An antibody Fv against Maeo_1037, mutation by mutation

The surface this antibody covers on Maeo_1037, a UPF0179 protein from Methanococcus aeolicus, spans helix, strands and loops, and mixes hydrophobic side chains with charged ones. Every structure and effect described here is predicted, and none rests on a binding measurement.

The target sequence: MDKRITLIGSKIAKTGNEFIYCGVLEECSECRFKKICHDGLIVGKRYRIVSVRSAKHPCIAYGDGVKVIEVEPSNNFTILIESKKALEGLTLSHSDIQCNNILCKYYNLCHSEGMPEKYKIMELHEKIKCPKGNSLIKATVSTIN

The starting antibody: VH: QVQLQESGPGLVKPSQTLSLTCTVSGYSISEGYYWHWIRQHPGKGLEWIGSIYHTGSTDYNPSLKSLVTISADTSKNQFSLKLSSVTAADTAVYYCARVPWYSGYGDYFDYWGQGTTVTVSS VL: DIQMTQSPSSVSASVGDRVTITCKASQGISSWVAWYQQKPGKAPEPLIYYASTLESGVPSRFSGSGSGTDFTLTISSLQPEDFATYYCQQANDFPWTFGQGTKLEIK

This is the structural model for those sequences.
């Protein structure tokens, strides 16, 4: 039962969306609602939105306002890994895929920010065709540390 | 202690405008709360009418939206309800209420006025 | 609109009894439920919000539970002052809606 209540910008407040909590924003440092927005969230931790209330509230940091959400910790990431290293249950050391193609539709899955040094493969999904010819498979991984 | 008190006429004729005022004491309506009107029908129970934040932003029950106006006067610490073109179906006890949304636990009404009975009759 | 259906519509009970009142939402509303007590001639008063959190000053014999669509209010040992009408209320989507009420009467 690790649900937390917080607020997030109304345009991104959708069930199933995920975010990394980055701490109190500079705009929020003197906000009288700071406690509701930030208490109980851990900086650097990933959260998944599990419910959204429809009411919109004014917020100095979000011009279109914010909505109240419930979140749960999300320990799992989707990334691309080399197919020959990919076996469910294995723990791997993170290594960057060498590619500078920022226009690639898979770019964010190859260059996941905030990846820990080690991860465990939880589930393998489809192989993809890398434009550079790398043999890559989409995987759900879990942080270890 | 926060107290809310409704005021206005108890008898209104059909097709006229019902006008009620909620006077808040012991707390400033500008302190970031939402201020609501709720009515209780003799045979239909409780119905949410709408709300206002002190800066003028409003939300209304869609079933009443074209007929309802909620406004606030922060200098008098009051907020008001106008309901146009009333019929016998608008006969109810009218409550004003507060929601402490920034407590982090959603919209529930922590303080209510005593209620004022409004009868719509020729 | 989200409909809130309470049961039973009335219950007859004695001081010291345990009473359970249920409320069912027409769609999933997570834990966005509040419960109110209303005595004759008086406004409703909050008992519970966020499905299970007790409002300040409310006796611990009151408790709430549930998530999704099915919610309960429980009074563990009735006192004379608990005979009243009880309402649930959802706060998931506009318009906020209430159950039709449950009248708790002395046996």
């Amino acid at each position: 039962m690790d649900k937390r209540i917080t607020l997030i910008g109304s345009k991104i407040a959708k069930t199933g969306n995920e975010f990394i909590y980055c701490g109190v924003l500079e705009e929020c440092s003197e906000c009288r609602f700071k406690k509701i927005c930030h208490d109980g969230l851990i900086v650097g931790k990933r959260y998944r939105i599990v419910s959204v209330r429809s009411a919109k509230h004014p917020c100095i940091a979000y011009g279109d306002g914010v909505k109240v959400i419930e979140v749960e910790p999300s320990n799992n990431f989707t990334i691309l890994i080399e197919s020959k290293k990919a076996l469910e249950g294995l723990t791997l050391s993170h290594s960057d895929i060498q590619c500078n193609n920022i226009l690639c539709k898979y770019y964010n899955l190859c260059h996941s920010e905030g990846m820990p040094e080690k991860y465990k493969i939880m589930e393998l999904h489809e192989k993809i065709k890398c434009p550079k010819g790398n043999s890559l498979i989409k995987a759900t991984v879990s942080t270890i540390n | 202690q926060v107290q809310l008190q409704e005021s206005g006429p108890g008898l209104v004729k059909p097709s006229q405008t019902l006008s009620l005022t909620c006077t808040v004491s012991g707390y400033s309506i500008s302190e970031g709360y939402y201020w609501h009107w709720i009515r209780q029908h003799p045979g239909k129970g409780l119905e949410w009418i709408g709300s206002i934040y002190h800066t003028g932003s409003t939300d209304y029950n869609p079933s009443l939206k074209s007929l309802v106006t909620i406004s606030a006067d922060t200098s008098k610490n009051q907020f008001s309800l106008k309901l146009s073109s009333v019929t016998a179906a608008d006969t109810a006890v009218y409550y004003c209420a507060r929601v402490p949304w920034y407590s982090g636990y959603g919209d529930y009404f922590d303080y209510w006025g005593q209620g004022t009975t409004v009868t719509v009759s020729s | 609109d989200i409909q809130m259906t309470q049961s039973p519509s009335s219950v007859s009970a004695s001081v010291g009894d345990r009473v359970t009142i249920t409320c069912k939402a027409s769609q999933g509303i997570s834990s966005w439920v509040a419960w109110y007590q209303q005595k004759p001639g008086k406004a409703p008063e909050p008992l519970i919000y966020y499905a299970s959190t007790l409002e300040s000053g409310v006796p611990s014999r009151f408790s709430g539970s549930g998530s999704g669509t099915d919610f309960t209010l429980t009074i563990s040992s009735l006192q004379p002052e608990d005979f009243a009408t009880y309402y649930c209320q959802q706060a998931n989507d506009f318009p906020w809606t209430f159950g039709q009420g449950t009248k708790l009467e002395i046996k």

Residues are numbered sequentially along each chain, not by an antibody scheme. Initially, heavy Trp101 lies against target Leu7, Phe33 and His57, while heavy Glu31 and Asp107 form salt bridges with target Arg32 and Arg53, respectively. Light Trp32 and Tyr50 cover target Ile5 and Glu70, and light CDR3 runs along target Arg53 to Ala55.

The first candidate puts aspartate in place of Pro100 and asparagine in place of Asp107, both in heavy CDR3. It is predicted to bind better, and both mutations carry forward. The salt bridge to target Arg53 disappears, but the backbones of heavy Tyr105 and Gly106 now hydrogen-bond to that arginine, and heavy Trp101 reaches target Val68. Position 100 makes no lasting contact either way. Removing proline may let the loop settle differently, though the two effects cannot be separated.

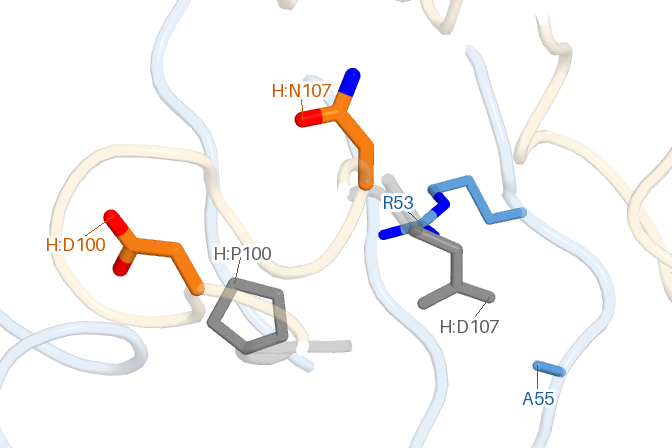
Heavy Asp100 and Asn107 replace proline and aspartate near target Arg53 and Ala55, with old side chains gray, new ones orange and target residues blue. Only one of the repeated predictions is pictured each time, with dashes for its possible hydrogen bonds; the text follows the consensus of the predictions, so the two can differ.

Next come tyrosine in place of heavy Ser51 and aspartate in place of heavy Asn107. The result is a predicted loss, and neither stays. Position 51 remains out of contact. Asp107 recovers its salt bridge to target Arg53, while the new backbone bonds to that arginine vanish. That may be a poor trade, but either mutation could cause it.

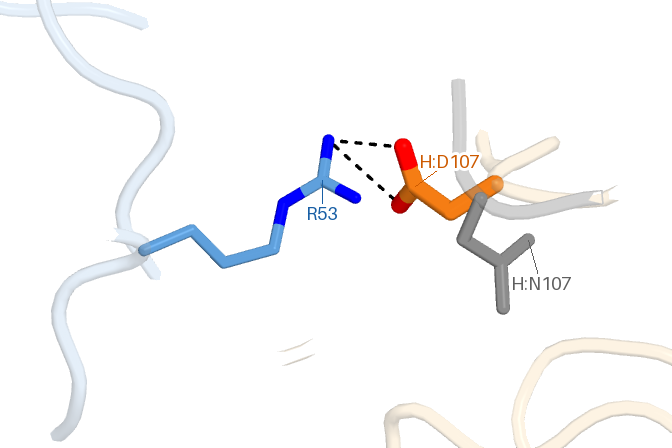
Aspartate in place of heavy Asn107, beside target Arg53.

Aspartate in place of heavy Asn107 is tried again, with isoleucine in place of heavy Val99 and aspartate in place of light Thr53. This candidate is far less likely to bind, by the model, and is dropped. It has no reliable placement on the target. Neither Val99 nor Thr53 had a stable contact to lose, so the contacts leave the cause open.

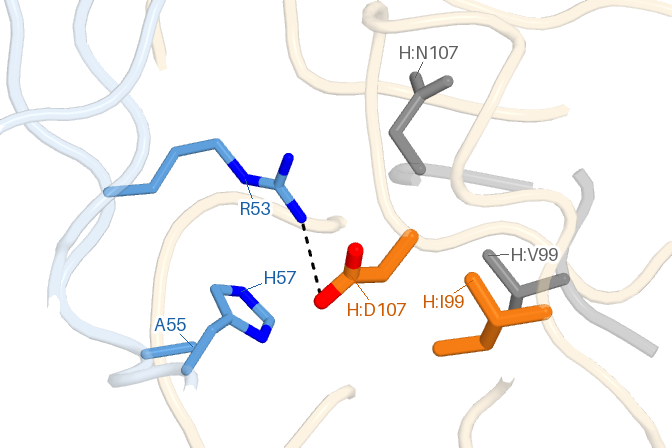
Heavy Ile99 and Asp107 replace valine and asparagine near target Arg53, Ala55 and His57.

Threonine in place of light Asp93, on its own, brings a large predicted loss and is discarded. The aspartate rests against target Ser54 and hydrogen-bonds to it; with threonine, the whole complex becomes uncertain. A branched, neutral side chain may fit this spot poorly, or the negative charge may matter on a site rich in basic residues.

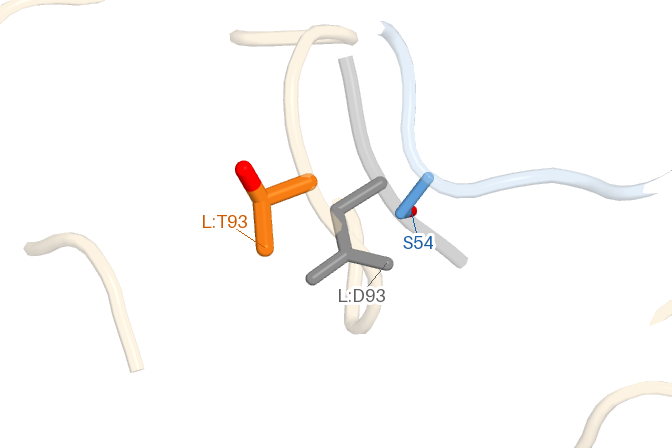
Threonine in place of light Asp93, beside target Ser54.

The next candidate has tyrosine in place of Thr55, glutamate in place of Tyr102 and aspartate in place of Asn107, all heavy. The set is predicted to be neutral and is not adopted. Tyr55 finds new packing on target Pro58 and Ile60, and position 102 trades its hydrogen bond to target Lys35 for contact with Ile36. Losses elsewhere may cancel the gains: heavy Trp101 leaves target Val68, and light Ser30 releases target Glu70.

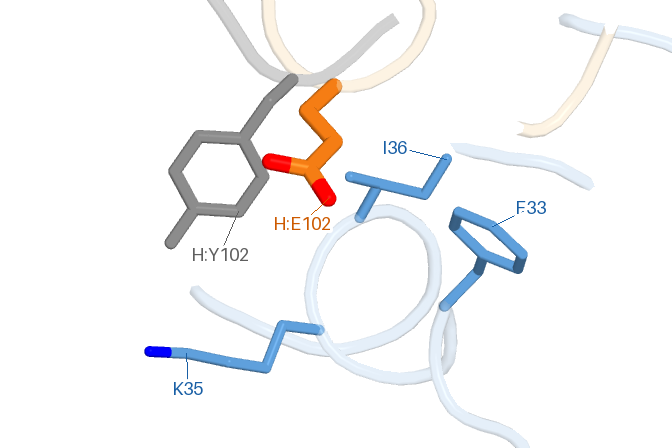
Glutamate in place of heavy Tyr102, with target Phe33, Lys35 and Ile36.

With tryptophan in place of heavy Glu31 and glutamine in place of heavy Tyr105, the modelled interface deteriorates sharply, and the pair is rejected. No dependable complex emerges. In the best design so far, Glu31 only grazes target Arg32, whereas Tyr105 lies against target Ile5 and Ile36. Polar glutamine probably covers those isoleucines poorly, although the bulky tryptophan could also be responsible.

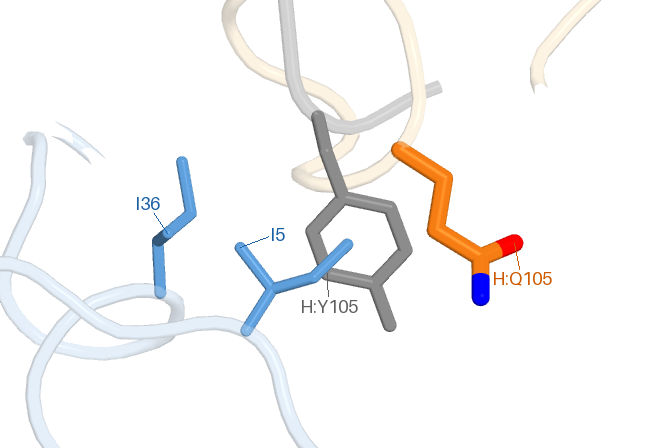
Glutamine in place of heavy Tyr105, with target Ile5 and Ile36.

Glutamate in place of heavy Tyr102 and aspartate in place of heavy Asn107 now appear as a pair. They are predicted to be beneficial and join the best design so far. Direct contacts hardly explain this: Glu102 only brushes target Lys35, where tyrosine made a hydrogen bond, and position 107 stays at the fringe of target Arg53. Longer-range attraction to these positive residues is a plausible reason. The earlier, neutral candidate with this pair differs only by heavy Tyr55, which therefore seems to offset the benefit despite its extra packing.

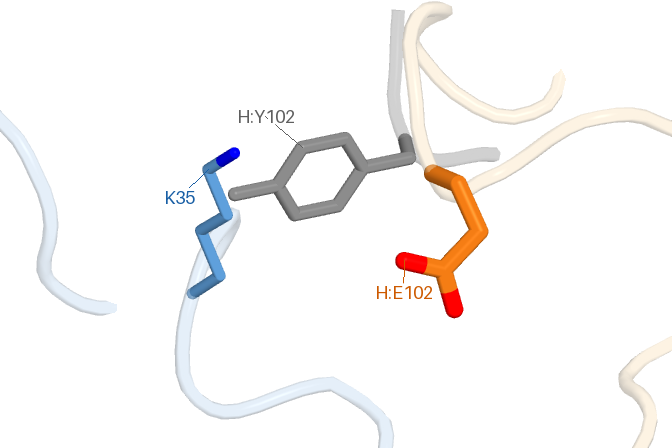
Glutamate in place of heavy Tyr102, beside target Lys35.

Tyrosine in place of heavy Glu102, together with aspartate in place of light Ala91, is predicted to bind worse and is set aside. Light Asp91 keeps the backbone bond to target Arg53 and adds a salt bridge, and heavy Asp107 pairs with that arginine too. Heavy Tyr102 settles against target Arg32 and Phe33. However, heavy Ser30 and Tyr105 lose their backbone bonds to target Arg32 and Arg53, respectively. Again, salt bridges may be poor compensation for backbone bonds.

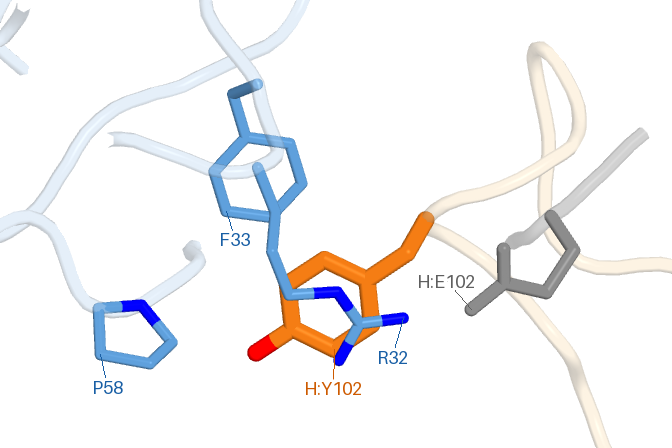
Tyrosine in place of heavy Glu102, with the old binder laid onto the new pose near target Arg32, Phe33 and Pro58.

Tyrosine in place of heavy Glu31 leaves predicted binding about the same, so glutamate stays. Heavy positions 30 and 31 give up backbone bonds to target Arg32, and the new ring only skims it. Heavy Trp101 gains contact with that arginine, perhaps making up the difference.

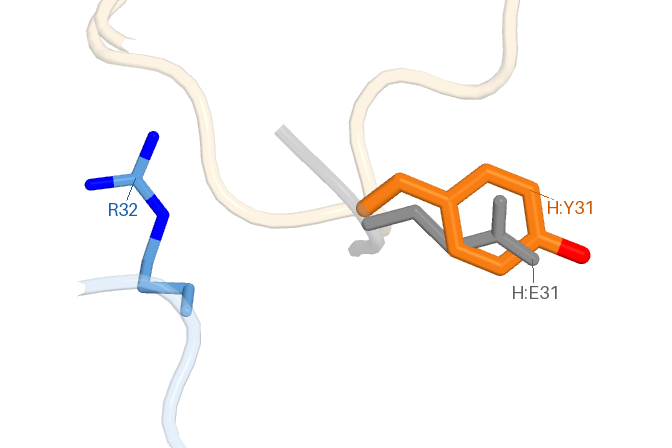
Tyrosine in place of heavy Glu31, beside target Arg32.

Another candidate combines isoleucine in place of heavy Trp101, arginine in place of light Ser30 and tryptophan in place of light Ala91. The predicted loss is large, and none is kept. The antibody can no longer be placed with confidence. Trp101 had spanned target Phe33, Ile36, His57 and Val68, a patch probably too broad for isoleucine. The light mutations also put bulk where small residues hydrogen-bond to target Glu70 and Arg53, so any of the three could contribute.

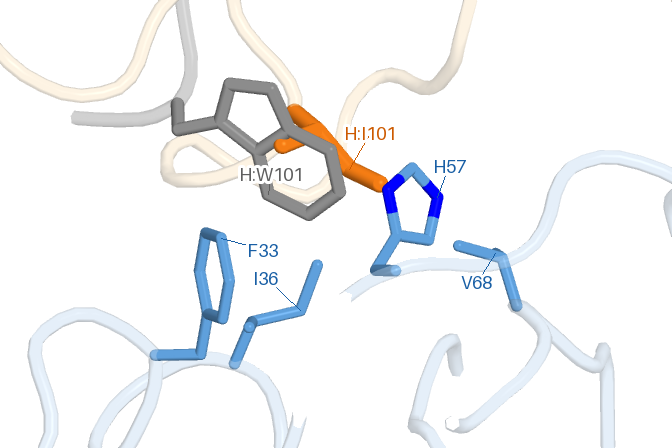
Isoleucine in place of heavy Trp101, among target Phe33, Ile36, His57 and Val68.

Tyrosine in place of heavy His54, serine in place of heavy Thr55 and tyrosine in place of light Phe94 follow. The modelled interface improves, and all three carry forward. Tyr54 lies against target Arg32, which histidine scarcely reached, and aromatic rings generally suit arginine's flat, positive end. Ser55 has no persistent contact, while light Tyr94 stays on target Ala55 but loses a backbone bond to Ser54. The arginine packing is an appealing explanation, though no candidate isolates it.

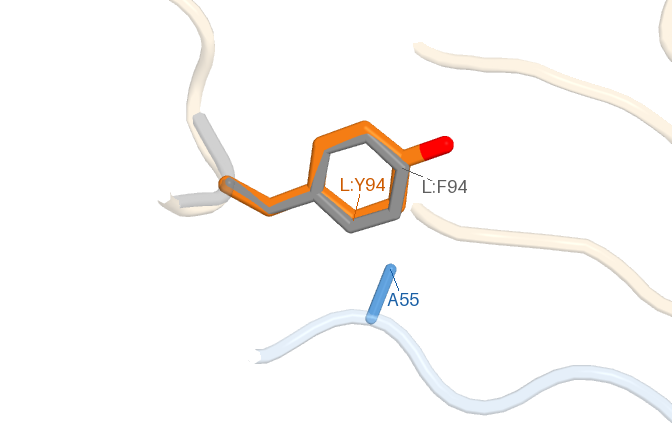
Tyrosine in place of light Phe94, beside target Ala55.

Methionine in place of heavy Tyr53 is predicted to be neutral, and tyrosine remains. Methionine holds on to target Pro58 but not Phe33, which heavy Tyr54 now covers. Neighbouring side chains appear able to share this hydrophobic job.

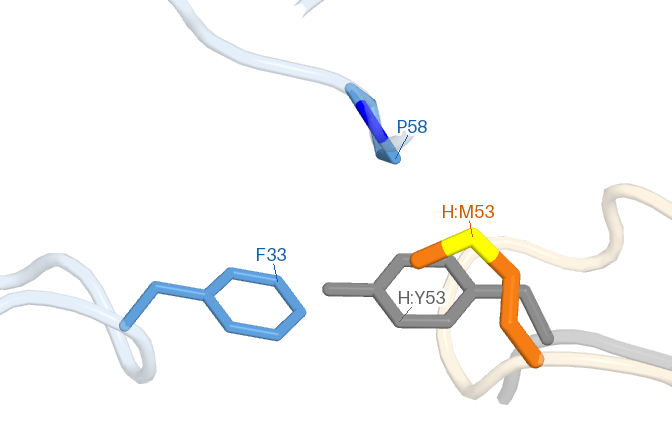
Methionine in place of heavy Tyr53, with target Phe33 and Pro58.

With phenylalanine in place of heavy Ile29 and threonine in place of heavy Ser55, the antibody is about as likely to bind, by the model. Neither is retained. These positions have no regular contact with the target before or after, and the other contacts hold.

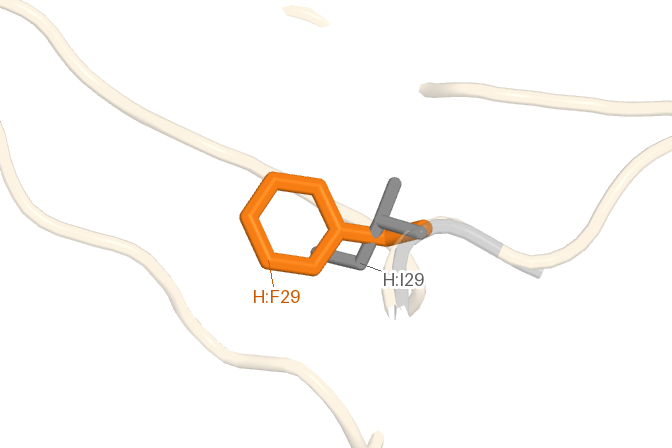
Phenylalanine in place of heavy Ile29, with no target residue close enough to draw.

Arginine in place of light Ser30 and glutamate in place of light Ala91 give a candidate predicted to bind far worse, and both are dropped. On paper, the new charges complement target Glu70 and Arg53, yet no trustworthy arrangement results. Serine and alanine already reach those partners, alanine through its backbone, so longer side chains may simply crowd the site.

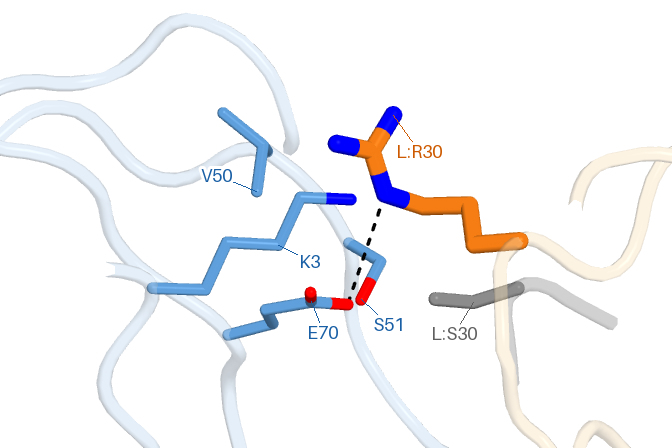
Arginine in place of light Ser30, with target Lys3, Val50, Ser51 and Glu70.

Threonine in place of heavy Ser55 is then paired with serine in place of heavy Gly106. The combination is predicted to be strongly deleterious and is not kept. Position 106 loses its backbone bond to target Arg53, and heavy Gly32 and Tyr54 lose hold of target Arg32. Since Thr55 appears in an earlier neutral candidate, suspicion falls on Ser106. Glycine may permit a loop shape that serine cannot easily adopt.

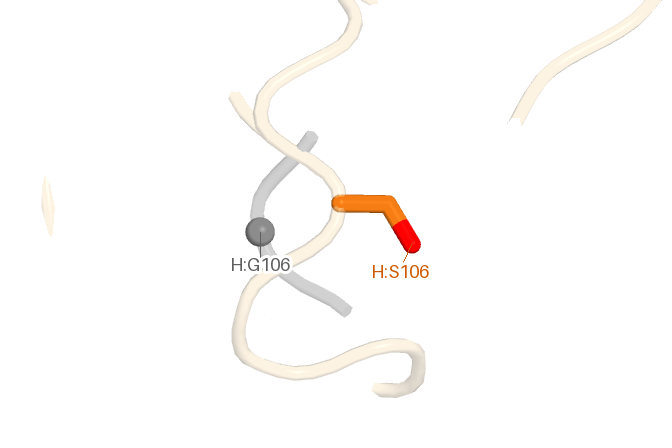
Serine in place of heavy Gly106, with no target residue close enough to draw.

The best design overall differs from the start by heavy Tyr54, Ser55, Asp100 and Glu102 and light Tyr94, with heavy Asp107 restored. It is predicted to bind far better than the starting antibody, and its interface is modelled with confidence.

Its sequences: VH: QVQLQESGPGLVKPSQTLSLTCTVSGYSISEGYYWHWIRQHPGKGLEWIGSIYYSGSTDYNPSLKSLVTISADTSKNQFSLKLSSVTAADTAVYYCARVDWESGYGDYFDYWGQGTTVTVSS VL: DIQMTQSPSSVSASVGDRVTITCKASQGISSWVAWYQQKPGKAPEPLIYYASTLESGVPSRFSGSGSGTDFTLTISSLQPEDFATYYCQQANDYPWTFGQGTKLEIK

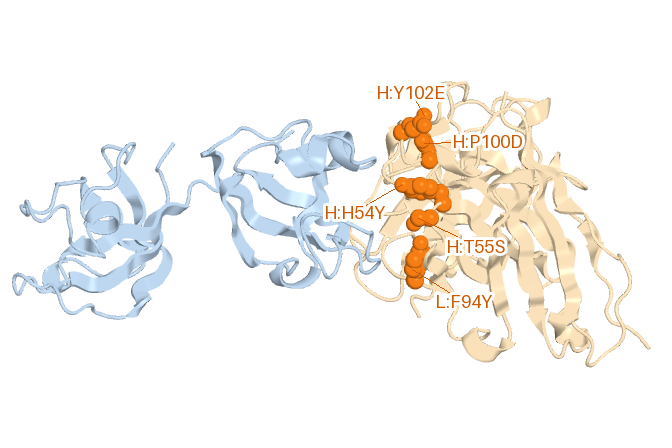
The whole final complex, with the target pale blue, the binder pale orange and side chains that differ from the start as orange spheres.

The predictions favor a binder that holds the target's two arginines largely through backbone hydrogen bonds. Heavy residues 30 to 32 meet target Arg32, supported by the rings of heavy Tyr33 and Tyr54, while heavy Tyr105, heavy Gly106 and light Ala91 meet target Arg53. Aromatic side chains cover the hydrophobic surface: heavy Trp101 spans target Phe33, Ile36 and Val68, and heavy Tyr105 joins light Trp32 and Tyr50 on target Ile5. Heavy position 53 accepts tyrosine or methionine against target Pro58. Aspartate is preferred to threonine at light 93, beside target Ser54, and acidic residues at heavy 100, 102 and 107 do well together without close pairing.

The same predictions argue against enlarging heavy Gly106, light Ser30 or light Ala91, and against removing the rings at heavy 101 and 105, although each warning comes from combined mutations. They also discourage adding a salt bridge to target Arg53 at the expense of the backbone bonds around it.